Researcher: The target is a putative glycoside hydrolase from Brevundimonas: GQESARALTFSQGGGQAMIVAQPVDLTRQSNGEMAIAFRYRVDARAEGPVFLTLGAGSVDISGLIGAAPVGEWRTLKVRLSCLRDRGADIAAVDQPWGLRTNADFAVTVEDIRLASNEGDAVCPTQ

The starting nanobody, numbered sequentially, is: QVQLVESGGGLVQVGGSLRLSCVVSGSISNIDSMGWYRQAPGKRREMVADIVSSGRTYYAGSVKGRFTISRDNAKKTSYLQMNNVKPEDTGVYYCRLLTIRGYWGQGTQVTVSS

Modeller: Every structure and outcome here is a prediction; nothing has been measured.

Researcher: Should the binder's Arg56 to Leu go into affinity maturation?

Modeller: No, it is predicted to undermine binding. Arg56 in CDR2 only grazes the target's Ser62 and Gly63, yet the leucine variant has no reliable pose. This polar edge may suit a charged side chain better than a greasy one.

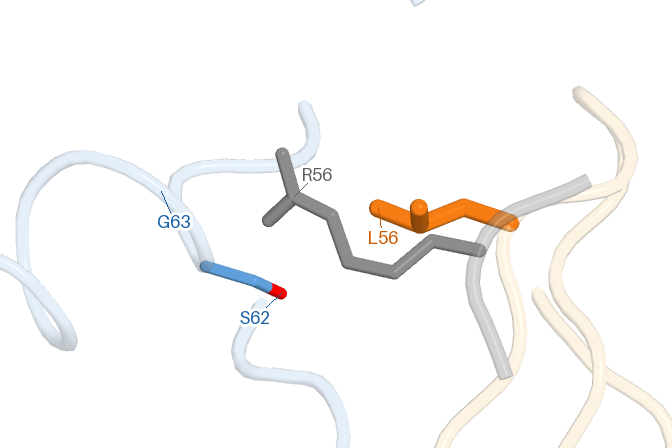
Arg56 to Leu near Ser62 and Gly63, with the old side chain gray, the new one orange and target residues blue. Throughout, dashed lines are the polar contacts of just the one model drawn; the discussion ignores those that don't recur across predictions.

Researcher: How does Tyr58 to Arg compare with the baseline?

Modeller: It is expected to bind more weakly. This CDR2 tyrosine lies against the target's Gly48 and Pro49 and hydrogen-bonds to Ser62. Arginine leaves the placement uncertain, perhaps because that patch favors a flat ring.

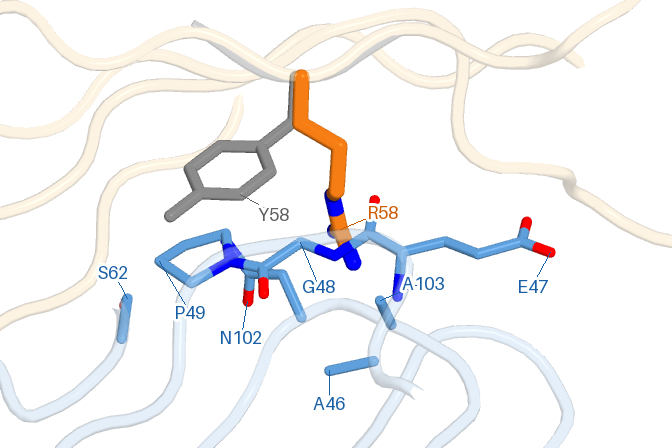
Tyr58 to Arg, overlaid on the earlier pose, near Gly48, Pro49 and Ser62.

Researcher: Would Thr99 to Ile hurt binding?

Modeller: Yes, it's predicted to hurt. Thr99 in CDR3 just brushes the target's Arg100, and with isoleucine no convincing complex forms. So slight a contact doesn't explain the loss.

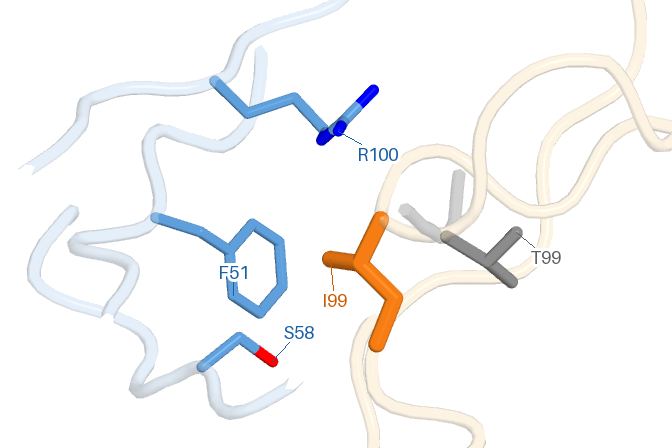
Thr99 to Ile with Phe51, Ser58 and Arg100.

Researcher: Does Leu98 to Tyr raise, lower or preserve binding?

Modeller: It lowers predicted binding. Leu98 in CDR3 nestles among the target's Phe51, Arg100, Thr101 and Asn102. The tyrosine variant doesn't dock reliably, so its ring may fit that space poorly.

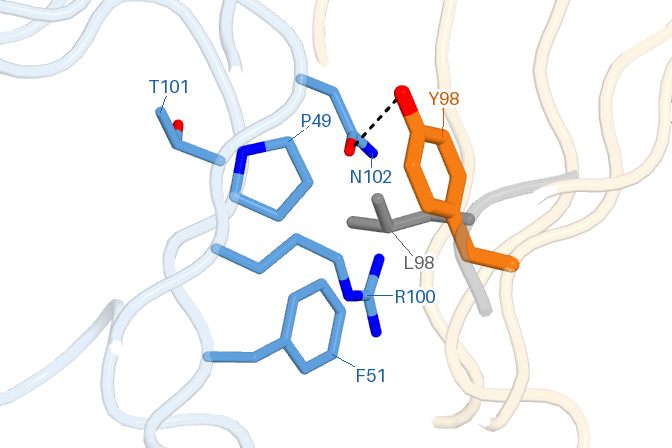
Leu98 to Tyr among Phe51, Arg100, Thr101 and Asn102.

Researcher: Should I prioritize Tyr58 to Phe?

Modeller: Yes, predicted binding rises, and this becomes the baseline. The ring stays on the target's Gly48 and Pro49, and now rests against Ser62 instead of hydrogen-bonding to it. The binder's Arg44 also loses contact with the target's Gln12. Apparently the ring is useful and its hydroxyl dispensable.

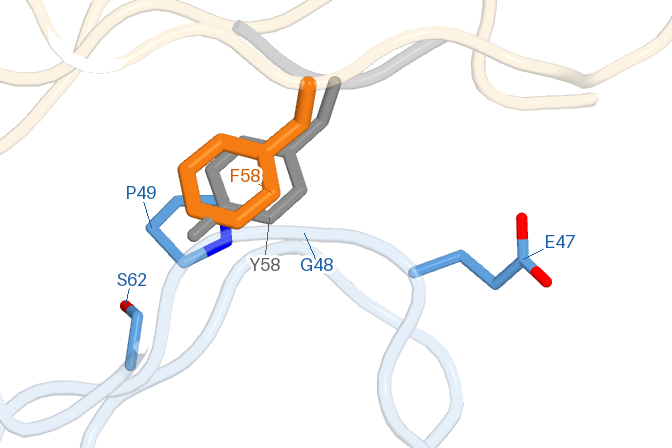
Tyr58 to Phe against Gly48, Pro49 and Ser62.

Researcher: Is Ser33 to Asn tolerated without loss of affinity?

Modeller: No, predicted affinity drops sharply. Ser33 in CDR1 hydrogen-bonds to the target's Asn102. Asparagine can form such bonds too, but gives no dependable pose, suggesting little room for a larger side chain.

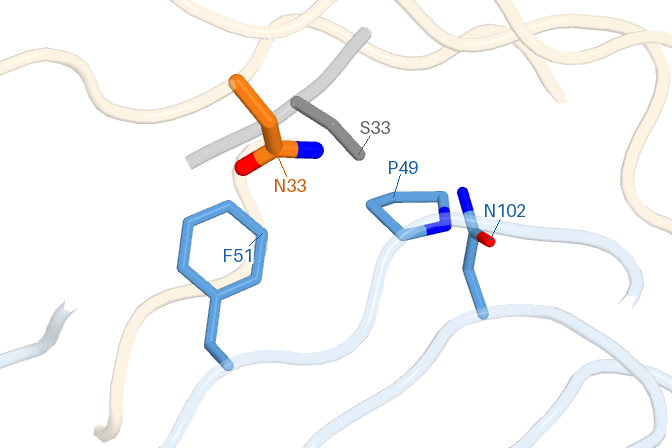
Ser33 to Asn beside Pro49, Phe51 and Asn102.

Researcher: Should Ile100 to Thr go into affinity maturation?

Modeller: It's optional; predicted binding is about the same, so the baseline keeps isoleucine. Both side chains touch the target's Ala56 from CDR3. The variant loses this position's backbone hydrogen bond to the target's Gln16, while the binder's Tyr37 gains contact with the target's Gly13. Those shifts may offset each other.

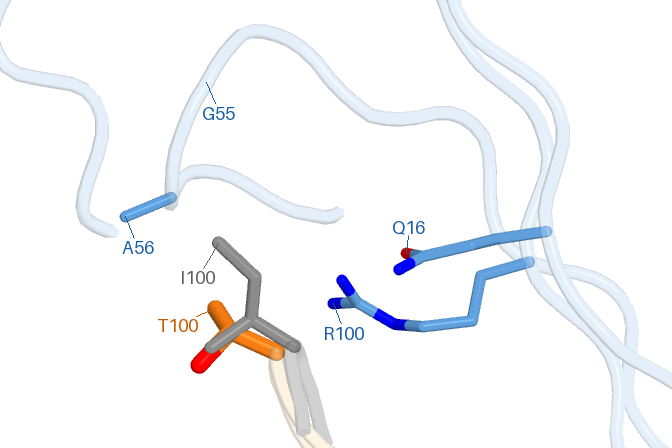
Ile100 to Thr near Gln16 and Ala56.

Researcher: Describe how Asp50 to Arg binds compared with the baseline.

Modeller: Far more weakly, in the prediction. Asp50 in CDR2 sits against the target's Pro49 and hydrogen-bonds to Asn102. Arginine reverses the charge and adds length, either of which could explain why no clear pose emerges.

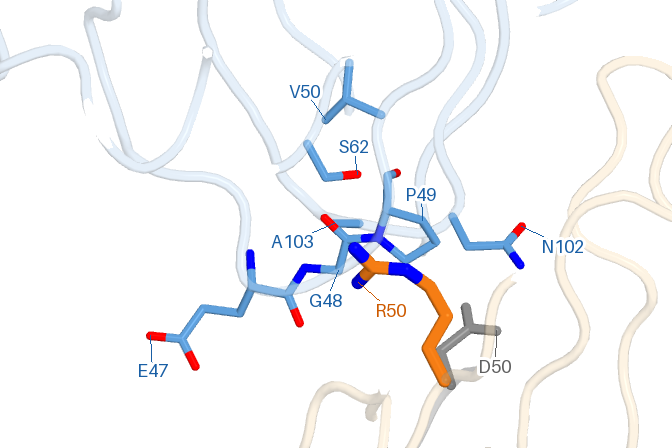
Asp50 to Arg, overlaid on the earlier pose, near Pro49 and Asn102.

Researcher: Would Leu97 to Asn hurt how the nanobody sticks?

Modeller: Yes, it's predicted to hurt badly. Leu97 has only a glancing contact with the target's Asn102, yet asparagine leaves the docking unresolved. The leucine may support the shape of CDR3, though the contacts can't establish that.

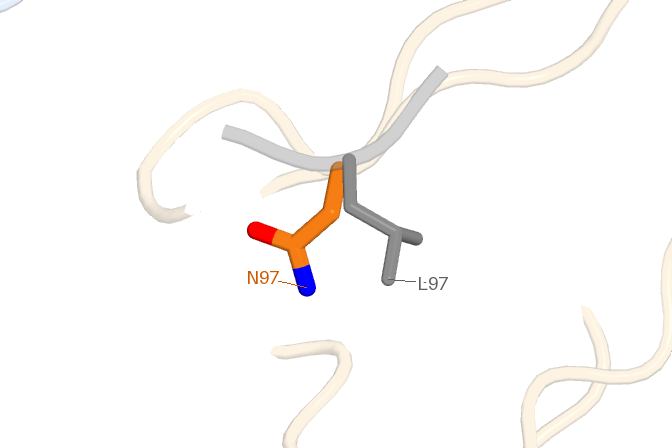
Leu97 to Asn, overlaid on the earlier pose, with no target residue close enough to draw.

Researcher: Does Arg96 to Thr raise, lower or preserve binding?

Modeller: It lowers predicted binding greatly. From CDR3, Arg96 hydrogen-bonds to the target's Gly13 backbone and to Asn102, which it also leans against. Threonine is probably too short to bridge those two loops, and the variant has no trustworthy pose.

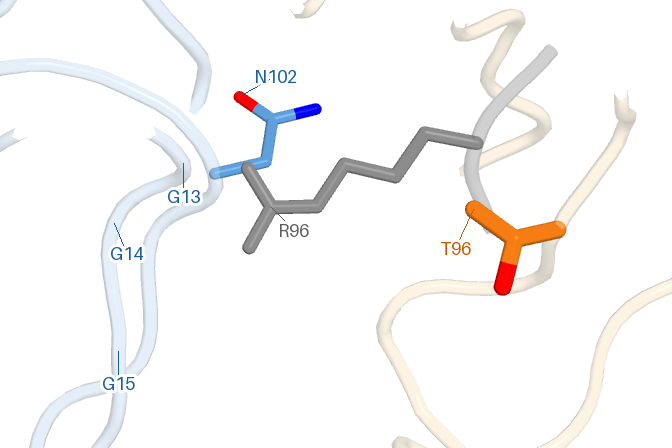
Arg96 to Thr near Gly13, Gly14 and Asn102.

Researcher: Should I prioritize Ser54 to His when choosing binders?

Modeller: Yes, modelled binding improves, making this the baseline. Ser54 in CDR2 touches only the target's Gln126. Histidine keeps that contact and reaches Asp60, resting against it and forming a hydrogen bond. A larger ring that can donate to an acid plausibly helps here.

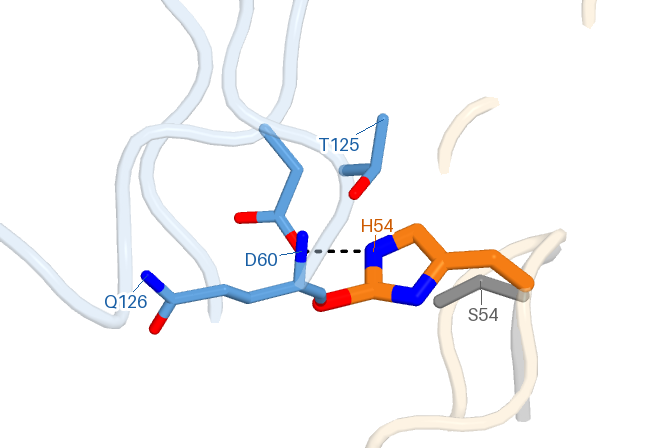
Ser54 to His with Asp60, Thr125 and Gln126.

Researcher: With His54 in place, is Phe58 to Tyr tolerated?

Modeller: No, much of the predicted affinity is lost. Tyrosine still covers the target's Gly48 and Pro49, regains the hydrogen bond to Ser62 and touches Glu47. However, the binder's His54 and Arg96 lose their packing against the target's Asp60 and Asn102, respectively. Accommodating the hydroxyl may cost a better fit elsewhere.

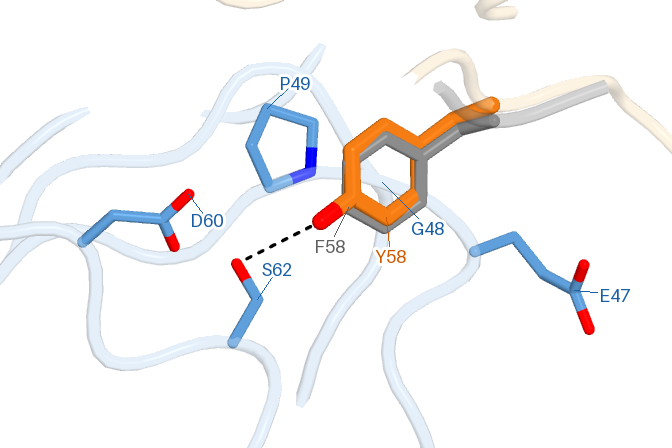
Phe58 to Tyr beside Glu47, Gly48, Pro49 and Ser62.

Researcher: Should Leu98 to Phe go into affinity maturation?

Modeller: No, it weakens predicted binding. Phenylalanine keeps leucine's contacts with the target's Arg100, Thr101 and Asn102 but loses Phe51. The binder's Arg96 lets go of Asn102, and its Ile100 loses the backbone bond to Gln16, although its Met47 now touches the target's Ala103. As with tyrosine, a ring seems to fit less well than leucine.

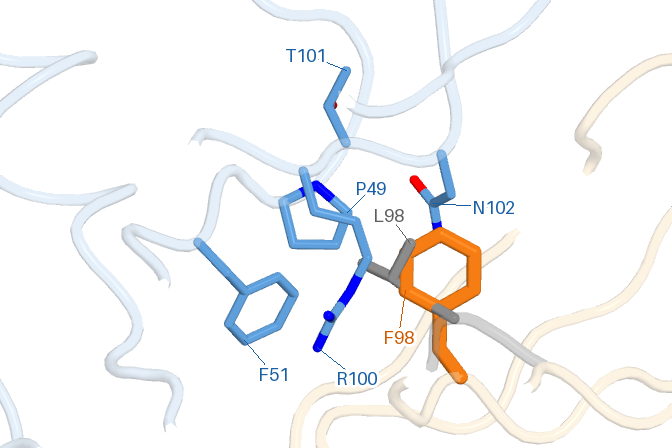
Leu98 to Phe among Phe51, Arg100, Thr101 and Asn102.

Researcher: How does Asp32 to Tyr compare with the baseline?

Modeller: It is expected to bind far more weakly. Asp32 in CDR1 lies against the target's Phe51, hydrogen-bonds to Ser58 and forms a salt bridge with Arg100. Tyrosine gives no settled pose, probably because it removes that charge pairing while adding bulk.

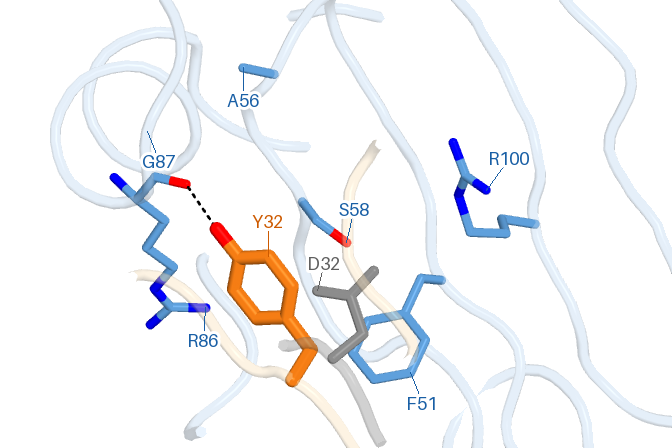
Asp32 to Tyr near Phe51, Ser58 and Arg100.

Researcher: Would His54 to Pro hurt binding?

Modeller: No, it's predicted to help, and it becomes the baseline. Histidine's contacts with the target's Asp60 and Gln126 disappear, and proline makes no consistent contact of its own. The binder's Ser33 and Asp50 also lose their hydrogen bonds to the target's Asn102. These losses don't explain the gain; proline may stiffen CDR2 in a favorable shape.

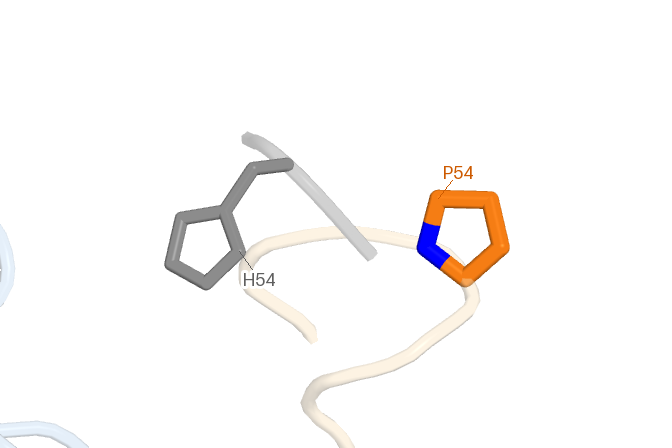
His54 to Pro, with the old binder overlaid on the new pose and no target residue close enough to draw.

Researcher: Does Asn30 to Asp raise, lower or preserve binding?

Modeller: It lowers predicted binding steeply. Asn30 in CDR1 only skims the target's Ala56, yet aspartate leaves no credible docking. The added negative charge may be unwelcome, but the contacts offer no clear reason.

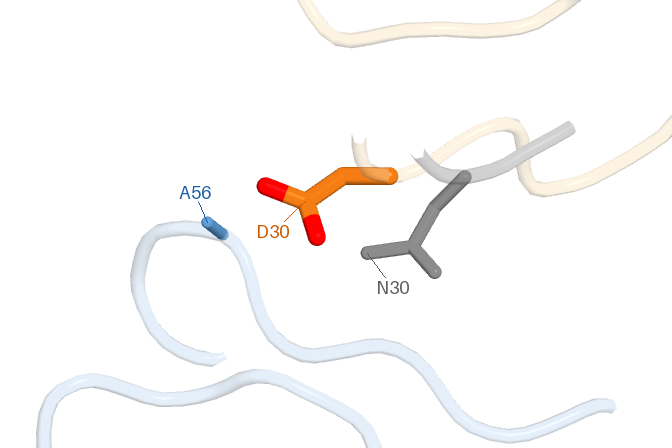
Asn30 to Asp near Ala56.

Researcher: Which design comes out best overall?

Modeller: The one carrying Tyr58 to Phe and Ser54 to Pro, the latter reached through histidine. It is predicted to bind far better than the start, with moderate confidence in its interface: QVQLVESGGGLVQVGGSLRLSCVVSGSISNIDSMGWYRQAPGKRREMVADIVSPGRTFYAGSVKGRFTISRDNAKKTSYLQMNNVKPEDTGVYYCRLLTIRGYWGQGTQVTVSS

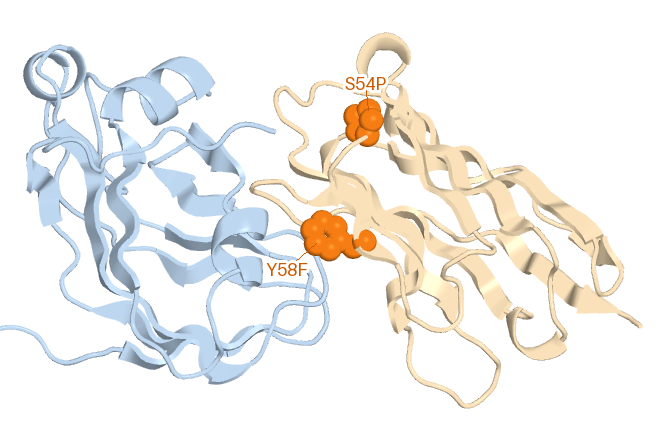
The final complex, with the target pale blue, the binder pale orange and the changed side chains as orange spheres.

Researcher: What does this target want from a binder?

Modeller: The predictions favor close packing over the target's Gly48, Pro49 and Phe51, supplied by the binder's Phe58, Val52 and Leu98. Position 58 does best with a ring lacking a hydroxyl, and position 98 with leucine rather than either aromatic tried.

Polar contacts surround that patch. The binder's acidic Asp32 pairs with the target's Arg100, its basic Arg56 now pairs with Asp60, and its long Arg96 spans Gly13 and Asn102. The binder's Tyr37 and Leu97 backbone also hydrogen-bond to the target's Asn102, and its Ile100 backbone to Gln16.

On the binder, the predictions favor proline at 54 and the short side chains of Ser33 and Asp50, while position 100 accepts threonine. They argue against removing the paired charges, adding bulk at 33, 50 or 98, or assuming that light contacts such as Asn30, Leu97 and Thr99 are free to change.